# Reshaping an antibody against holo-ACP synthase

The starting design is an antibody Fv that rests both its heavy and light chains on holo-ACP synthase from Faecalibaculum rodentium. Nothing here has been measured: every structure and outcome is a computed prediction.

Target sequence: MIEGTGCDLVRISRIDRYLDQLETRILSQADRRLAAGFSRKRRLEFAAGRFALKESLVKAFHGTRTAGSFLIETGESGQPVVVGERLRISCSVSHDGEYAMAWVVVES

Starting design: VH: QVQLQQSGAELVKPGASVKISCKASGYTFTDYNMNWVKQRPGKGLEWIGQIDPERGNTNYNGKFKGKATLTADKSSSTAYMQFSSLTSEDSAVYFCARIDFSTGSGMDYWGQGTTLTVSS VL: DIQMTQTTSSLSASLGDRVSISCRASQDLEEYLNWYQQKPDGTVKLLIHYAFFLESGVPSRFSGSGFGTDYSLTITNLEQEDIATYFCQQAFSFPFTFGAGTKLEIK

Predicted complex (target, then binder):
């Protein structure tokens, strides 16, 4: 049973001014270690994608959860994984240079 | 134009119950959560809780559990907050305020406030 | 519950001044912090969400900054209409909590 869905579209340039702050907040320590070798452009895309994913999660739960209540890691295949949740959460992130997008499906 | 119109001032006795309404217009009522906020004179703002009007789901501040009950009527686009067992501590102005999920959970439109006076 | 502290309860300034209003949280908010303006007539308006993002229709002389537990609202070129009480509010976790407010007066 699908309990909710959410998506969010983030203009990457909006994130640029705040990249250093957002990286330390949005990315886990493991993900920051992964990103340490990235160019600034890749760092922006990665951070913007995770920001979009947190916003998408809030929408998928109909605002009954706050963005701060979700933990996101990077899976073995490089995919984002929402950890520590009772419901099944599927998510995907994509970007095209100007935008990052995330999409979430929550199933019981 | 988004508008939240609250019911008028209430003067009640201790121990009574009261129900405050918040009628929404200018947007799709069921697409946004409705929040309720308490303000006492000289005090700050206290969040009471929120309701998802489409699904009926609620989140309460623990301080108001058992005291406040949030409901919504989709057909009239109206949210309600009911208080029970009123005391003088409940005298305050009460606001409804809508939350837009896409803007990071900010309360972007507020009602005009409803003054509740509980005479002791 | 997350405590929100606005240590300055009242602030006086002159027209045209720059002022900053501080807000401190009892734990890291990850920048999930909003600013509200309450006019003397009681009406409330959202100014800034997510610490930095100015709401539509809010004058550009308003700006937000901060990180972790420490946040500020800055108003430049103060105008008479800026007489109000300003509240910060954390949106990081339930229950949402507000600062006690900072009342801005124009001398």
């Amino acid at each position: 049973m699908i309990e909710g869905t959410g998506c969010d579209l983030v203009r990457i340039s909006r994130i640029d001014r705040y990249l250093d702050q957002l990286e330390t907040r949005i990315l886990s320590q493991a993900d920051r270690r992964l990103a340490a070798g990235f160019s600034r452009k890749r760092r922006l895309e990665f951070a913007a994608g995770r920001f979009a994913l947190k916003e998408s999660l809030v929408k998928a739960f109909h605002g009954t959860r706050t963005a701060g209540s979700f933990l996101i890691e990077t899976g073995e295949s490089g995919q984002p994984v929402v950890v520590g949740e009772r419901l099944r959460i599927s998510c995907s992130v994509s970007h095209d240079g100007e935008y990052a997008m995330a999409w979430v499906v929550v199933e019981s | 134009q988004v508008q939240l119109q609250q019911s008028g001032a209430e003067l009640v006795k201790p121990g009574a119950s009261v129900k405050i309404s918040c009628k929404a217009s200018g947007y799709t009522f069921t697409d946004y959560n409705m929040n309720w906020v308490k303000q006492r004179p000289g005090k700050g703002l206290e969040w009471i809780g929120q309701i998802d009007p489409e699904r009926g789901n609620t989140n309460y501040n623990g301080k108001f559990k058992g005291k406040a009950t949030l409901t919504a009527d989709k057909s009239s686009s109206t949210a309600y907050m009911q208080f029970s067992s009123l005391t003088s501590e409940d005298s305050a102005v009460y606001f409804c305020a809508r939350i837009d999920f896409s803007t990071g959970s900010g309360m972007d439109y507020w009602g005009q406030g409803t003054t509740l006076t509980v005479s002791s | 519950d997350i405590q929100m502290t606005q240590t300055t309860s009242s602030l006086s300034a002159s027209l045209g001044d720059r002022v900053s209003i501080s807000c401190r949280a009892s734990q890291d908010l990850e920048e999930y912090l909003n600013w509200y303006q309450q006019k003397p007539d009681g009406t409330v308006k959202l100014l800034i969400h997510y610490a930095f993002f100015l709401e539509s229709g809010v004058p550009s002389r308003f700006s937000g900054s901060g990180f972790g537990t420490d946040y500020s609202l800055t108003i430049t070129n103060l105008e008479q209409e800026d007489i109000a009480t300003y509240f910060c509010q954390q949106a990081f976790s339930f229950p949402f909590t507000f600062g006690a407010g900072t009342k801005l007066e124009i001398k």

Residues are numbered sequentially along each chain, not by an antibody scheme. Heavy N33, Q50, R55, N59 and F101 gather around a target loop at H62, G63 and T64, while light Y32, F92 and F94 follow it toward target G68. Light Y50, F52 and F53 cover a patch around target Y18 and F51. Light D28 and E31 form salt bridges with target R25, and light E30 with target K54.

Each variant is built on, and compared with, the best design so far, called the template.

## Heavy F101Q + light F94W

What does this pair do to predicted affinity? It lowers it.

Heavy F101 lies against target V58, H62 and G63, whereas the flexible, polar glutamine only grazes that area. At light 94, tryptophan keeps target T66 but loses T64. Either loss of packing could be responsible.

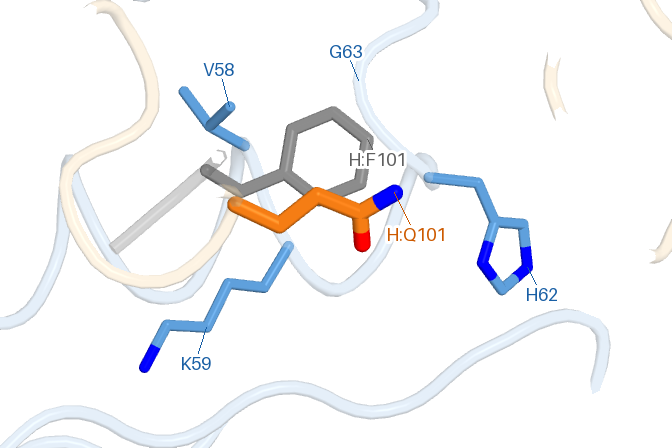
Heavy F101Q beside target V58, K59, H62 and G63, with the old side chain gray, the new one orange and the target's residues blue. Here and below, any dashes link polar atoms that lie close in one sampled model; a bond that most other predictions lack is treated as absent in the text.

## Heavy F101Y + light F52G + light F94L

Do these changes make a weaker predicted binder? Yes, much weaker.

The three original phenylalanines cover separate patches, around target V58, Y18 and T66 respectively. Stripping two of the rings plausibly costs packing, but the variant cannot be placed reliably, so its contacts are unknown.

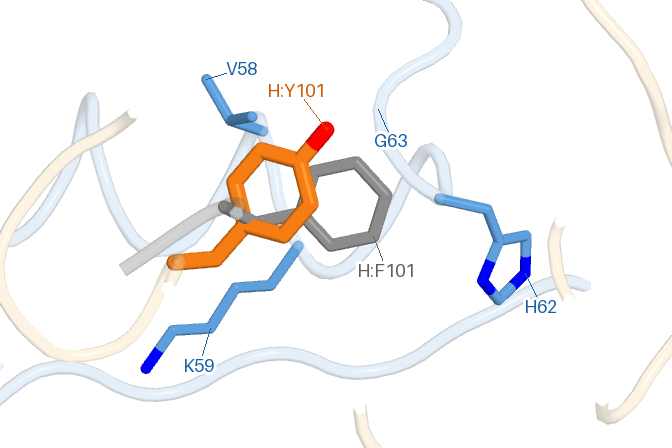
Heavy F101Y with target V58, K59, H62 and G63.

## Light E30P + light F52K

Is modelled binding tightened or loosened? Greatly loosened, by the look of it.

Proline cannot reproduce the salt bridge from light E30 to target K54. Lysine puts a positive charge where light F52 lies against target Y18 and Q21. Both are reasonable suspects, though no dependable arrangement of the complex emerges.

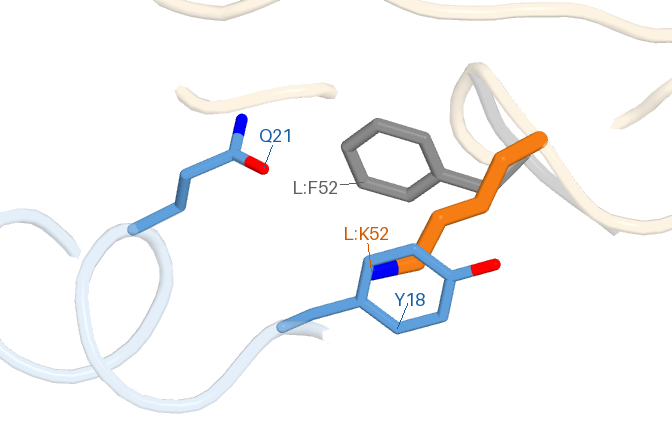
Light F52K near target Y18 and Q21, with the variant laid onto the template's pose.

## Heavy R55K + light D28P

Is this variant predicted to bind more tightly than the template? No, more weakly.

At heavy 55, lysine still leans on target H62 but lacks arginine's hydrogen bond, although heavy D52 picks one up. Light P28 gives up the salt bridge to target R25, and the light framework lets go of target Q21.

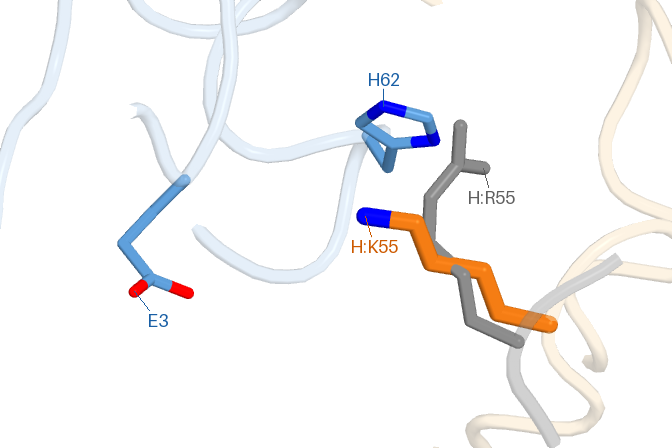
Heavy R55K with target E3 and H62.

## Heavy N33I + heavy S102N

Is this pair predicted to be affinity-enhancing, affinity-reducing or neutral? Strongly affinity-reducing.

Heavy N33 hydrogen-bonds to the backbone of target H62, which isoleucine's nonpolar side chain cannot do. Heavy N102 gains a bond to target K59, but light E30 loses its salt bridge to target K54. The losses apparently outweigh the gain.

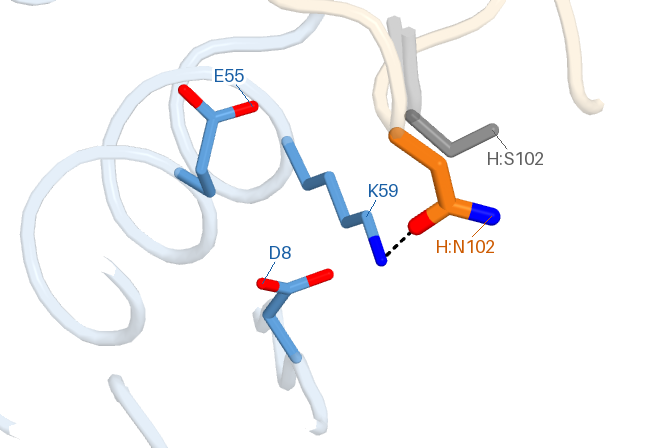
Heavy S102N with target D8, E55 and K59.

## Light D28E + light F53N + light F94Y

Does this variant weaken or strengthen the modelled association? It weakens it sharply.

The changes lengthen the acid paired with target R25, remove a ring from target R14, Y18 and F51, and add a hydroxyl beside target T64 and T66. With no trustworthy placement, contacts cannot say which matters.

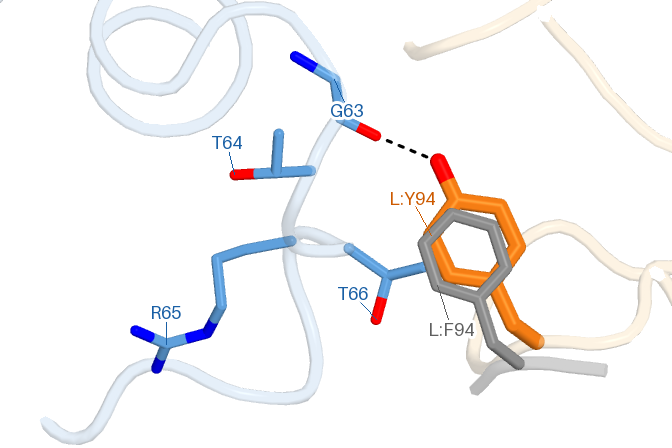
Light F94Y along target G63, T64, R65 and T66.

## Light F53I + light F94N

What happens to predicted affinity with these changes? It falls a long way.

Light I53 still meets target F51 but no longer R14 or Y18. Light N94 merely brushes target T64 and T66, whose methyl groups probably suit the original phenylalanine better than a small amide.

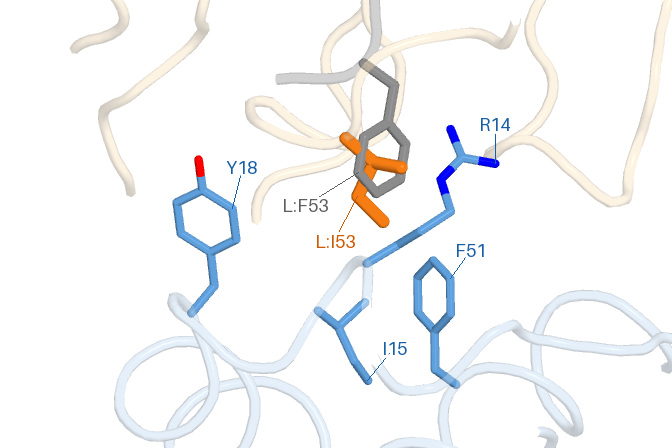
Light F53I with target R14, I15, Y18 and F51.

## Heavy R55S + light D28Q + light F92K

Is this variant expected to be a weaker binder? Yes, far weaker.

Heavy S55 no longer reaches target H62, and neutral light Q28 drops the salt bridge to target R25. Light K92 keeps the backbone hydrogen bond to target T66, which needs no particular side chain, but loses the ring's packing against G68.

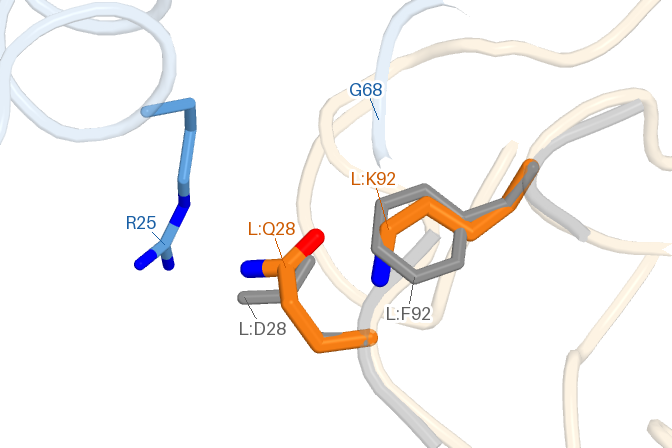
Light F92K + light D28Q with target R25 and G68.

## Heavy F101Y + light E31G

Does this pair tighten or loosen predicted binding? It tightens it, and the variant becomes the template.

Heavy Y101 keeps a ring against target V58 and G63, though not H62. Light G31 surrenders a salt bridge to target R25. Meanwhile, backbone hydrogen bonds appear from heavy G104 to target E55 and from light F92 to target G68. The Fv may be settling into a better position, though neither change can take the credit alone.

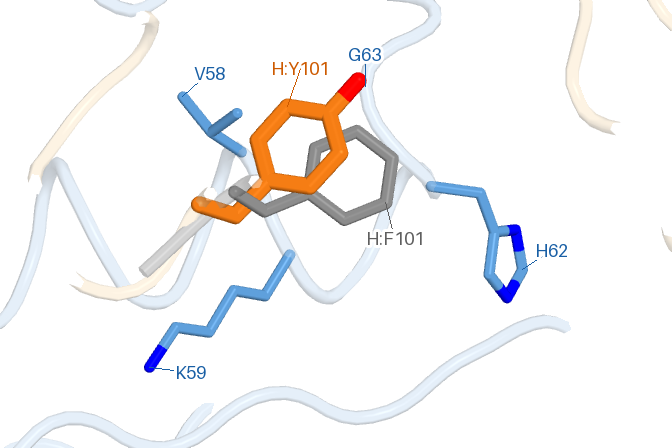
Heavy F101Y beside target V58, K59, H62 and G63.

## Heavy N33Y + heavy N57H + light S93Y

Does this variant bind more tightly than the new template? No, its predicted binding is much weaker.

Heavy Y33 retains the bond to target H62's backbone and adds packing there. Heavy H57 and light Y93 replace glancing contacts with fuller ones, the first at target T64 and the second at target G68 and S69. These contacts do not explain the decline.

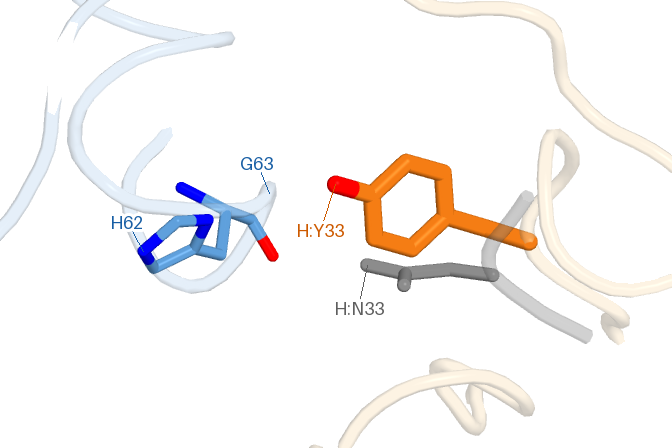
Heavy N33Y with target H62 and G63.

## Heavy N33G + light E30D

Does this pair enhance, reduce or preserve computed affinity? It reduces it.

Glycine removes the amide linking heavy 33 to target H62. Light D30 keeps its charge and its contact with target R25, yet loses the salt bridge to K54, probably because aspartate is one carbon shorter than glutamate.

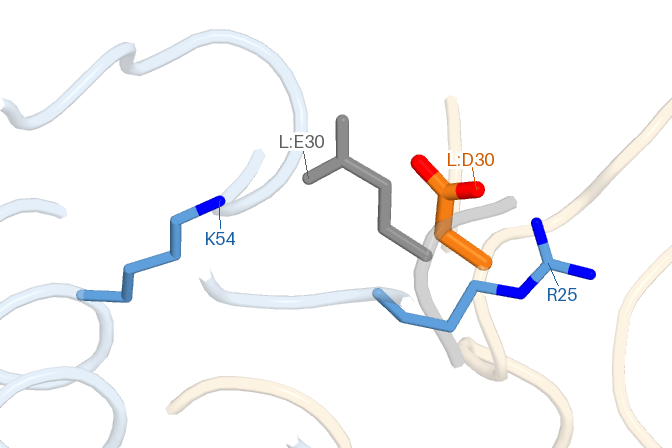
Light E30D with target R25 and K54.

## Heavy N33S + heavy G104K + light E30R

Is the predicted association weakened or strengthened? Weakened severely.

Light R30 reverses the charge facing target K54, heavy K104 adds bulk where glycine's backbone meets target E55, and heavy S33 shortens a partner of target H62. Repulsion and crowding are plausible, but the complex is too uncertain to show either.

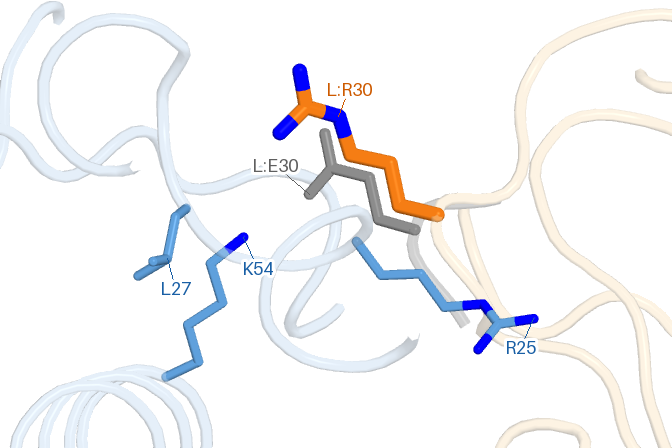
Light E30R with target R25, L27 and K54.

## Heavy T103S + heavy G104S + light S93I

What do these changes do to predicted affinity? They raise it, and all three join the template.

Heavy S104 keeps the backbone bond to target E55 and adds another through its hydroxyl, a natural partner for a carboxylate. Heavy S103 loses only a faint touch on the same residue. Light I93 rests on target G68, where serine only skimmed T66. Both new contacts may contribute.

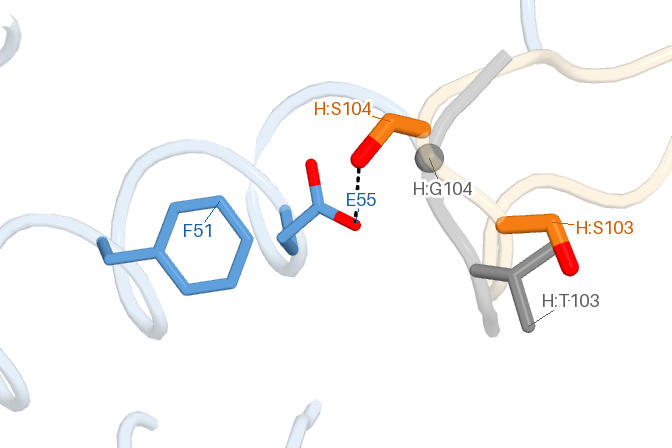
Heavy G104S + heavy T103S with target F51 and E55.

## Light G31D + light Y50F + light F52I

Do these changes leave the Fv a weaker binder? Yes, according to the prediction.

Light D31 restores a salt bridge to target R25, but light 50 and 52 both lose hold of that arginine, keeping only target F51 and Y18 respectively. Heavy S104 also loses its backbone bond to target E55. The recovered charge pair seemingly cannot compensate.

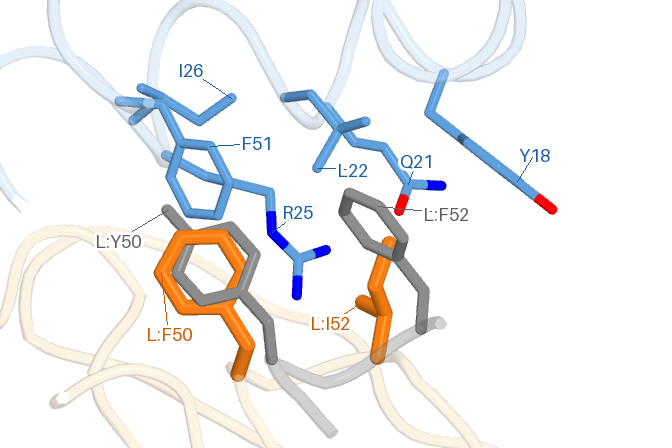
Light Y50F + light F52I with target Y18, Q21, L22, R25, I26 and F51.

## Heavy I99L + light F53Q

With this pair, is computed binding tighter or looser? Tighter, it appears, so both changes enter the template.

Heavy 99 makes no lasting target contact before or after. Light F53 by now touches only target R14, and glutamine gives that up. Light E30 gains packing against target L27, while heavy Y101 leaves target V58. The contacts offer no clear reason for the improvement.

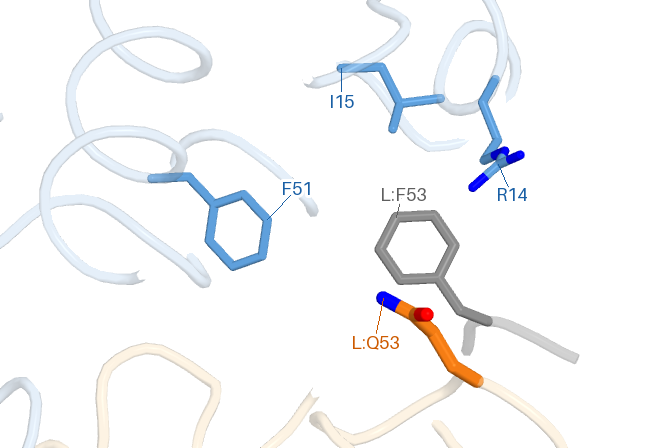
Light F53Q with target R14, I15 and F51.

## Heavy R55M + light E30D

Is this variant expected to hold the target more tightly than the template does? No, far less tightly.

Methionine lacks arginine's hydrogen-bonding tip, and heavy 55 parts from target H62. Light D30 touches target R25 in place of L27 and S28 and again misses the K54 salt bridge, suggesting that reach matters alongside charge.

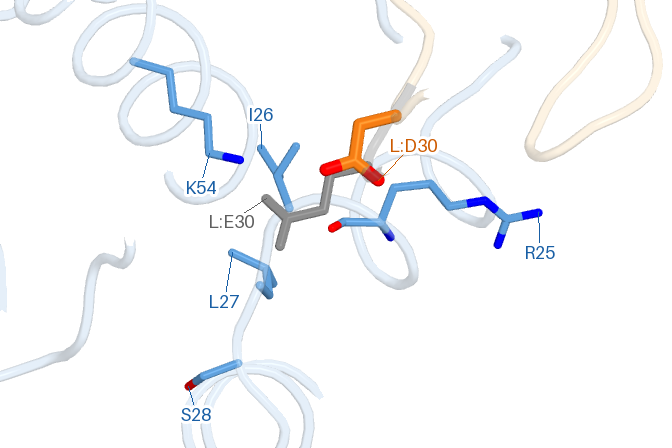
Light E30D with target R25, I26, L27, S28 and K54.

## Light F52Y + light F92S

Is the predicted effect on affinity enhancing, reducing or neutral? Reducing.

Light Y52 trades packing against target R25 for a hydrogen bond to Q21, and light G31 loses its backbone bond to target R25. Light S92 preserves the backbone bonds to target T66 and G68 but has no ring to lay over the glycine.

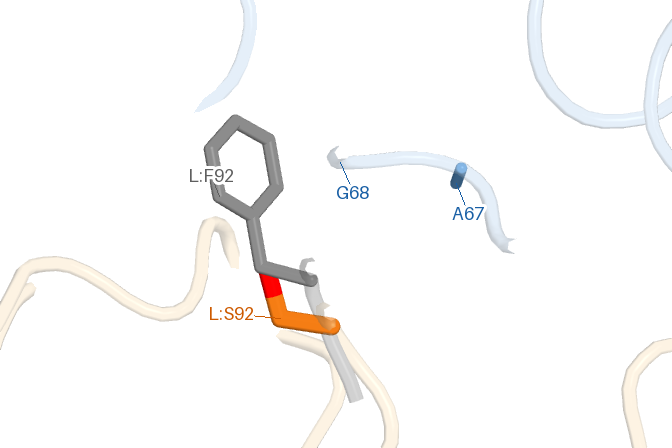
Light F92S with target A67 and G68.

## Heavy Y101N + light F92I

Does this pair weaken or strengthen the computed association? It weakens it.

Heavy N101 keeps target H62 and gains a backbone bond to G63, but loses tyrosine's packing against K59 and G63. Light I92 preserves phenylalanine's contacts with target T66 and G68. That points toward the missing heavy-chain ring, without isolating it.

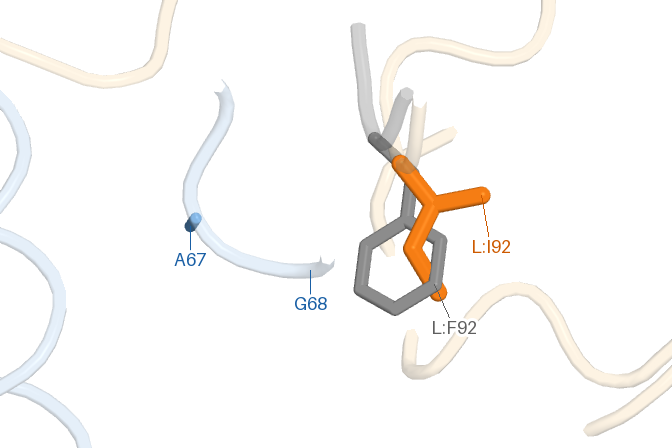
Light F92I with target A67 and G68.

## The resulting design

The best design overall carries heavy I99L + F101Y + T103S + G104S and light E31G + F53Q + S93I. It is predicted to bind far better than the start, with a confidently modelled interface.

Final design: VH: QVQLQQSGAELVKPGASVKISCKASGYTFTDYNMNWVKQRPGKGLEWIGQIDPERGNTNYNGKFKGKATLTADKSSSTAYMQFSSLTSEDSAVYFCARLDYSSSSGMDYWGQGTTLTVSS VL: DIQMTQTTSSLSASLGDRVSISCRASQDLEGYLNWYQQKPDGTVKLLIHYAFQLESGVPSRFSGSGFGTDYSLTITNLEQEDIATYFCQQAFIFPFTFGAGTKLEIK

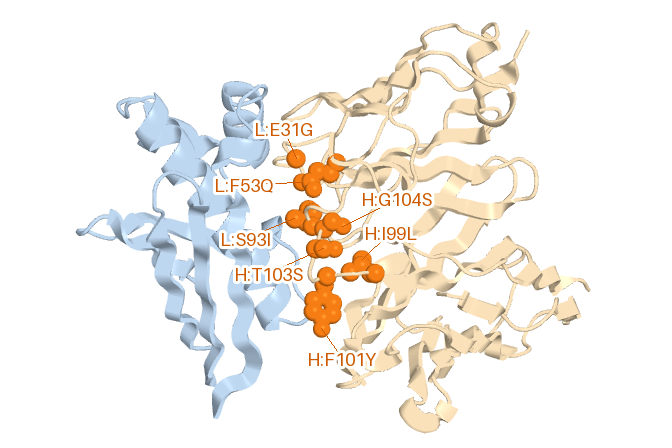
The final complex, with the target pale blue, the binder pale orange and side chains that differ from the start as orange spheres.

## What this target wants from a binder

Because every variant combines changes, preferences at single positions are inferences. Along the target loop from H62 to T66, the predictions favor hydrogen-bonding side chains flanked by rings. Heavy N33, Q50 and N59 bond to the loop's backbone, and heavy R55 holds target H62. Heavy Y101 and light F92, F94 and F96 supply aromatic packing, with light I93 beside target G68.

On the neighboring helices, they favor glutamate at light 30, long enough to reach target K54, and a small residue such as serine at heavy 104. Light Y32 bonds to target E55, and light Y50 covers target I26 and F51. Around target R25, the favored arrangement uses the rings of light F52 and F67 and backbone bonds from light G31 and G66. Neither an acid at light 31 nor a ring at light 53 appears necessary.

The predictions disfavor variants that shorten or reverse the charge of light E30, replace heavy N33 or R55, remove the ring at heavy 101, or swap out light F52, F92 or F94. Extra contact alone is a poor guide, since bulkier side chains can touch more of this target and still lower predicted affinity.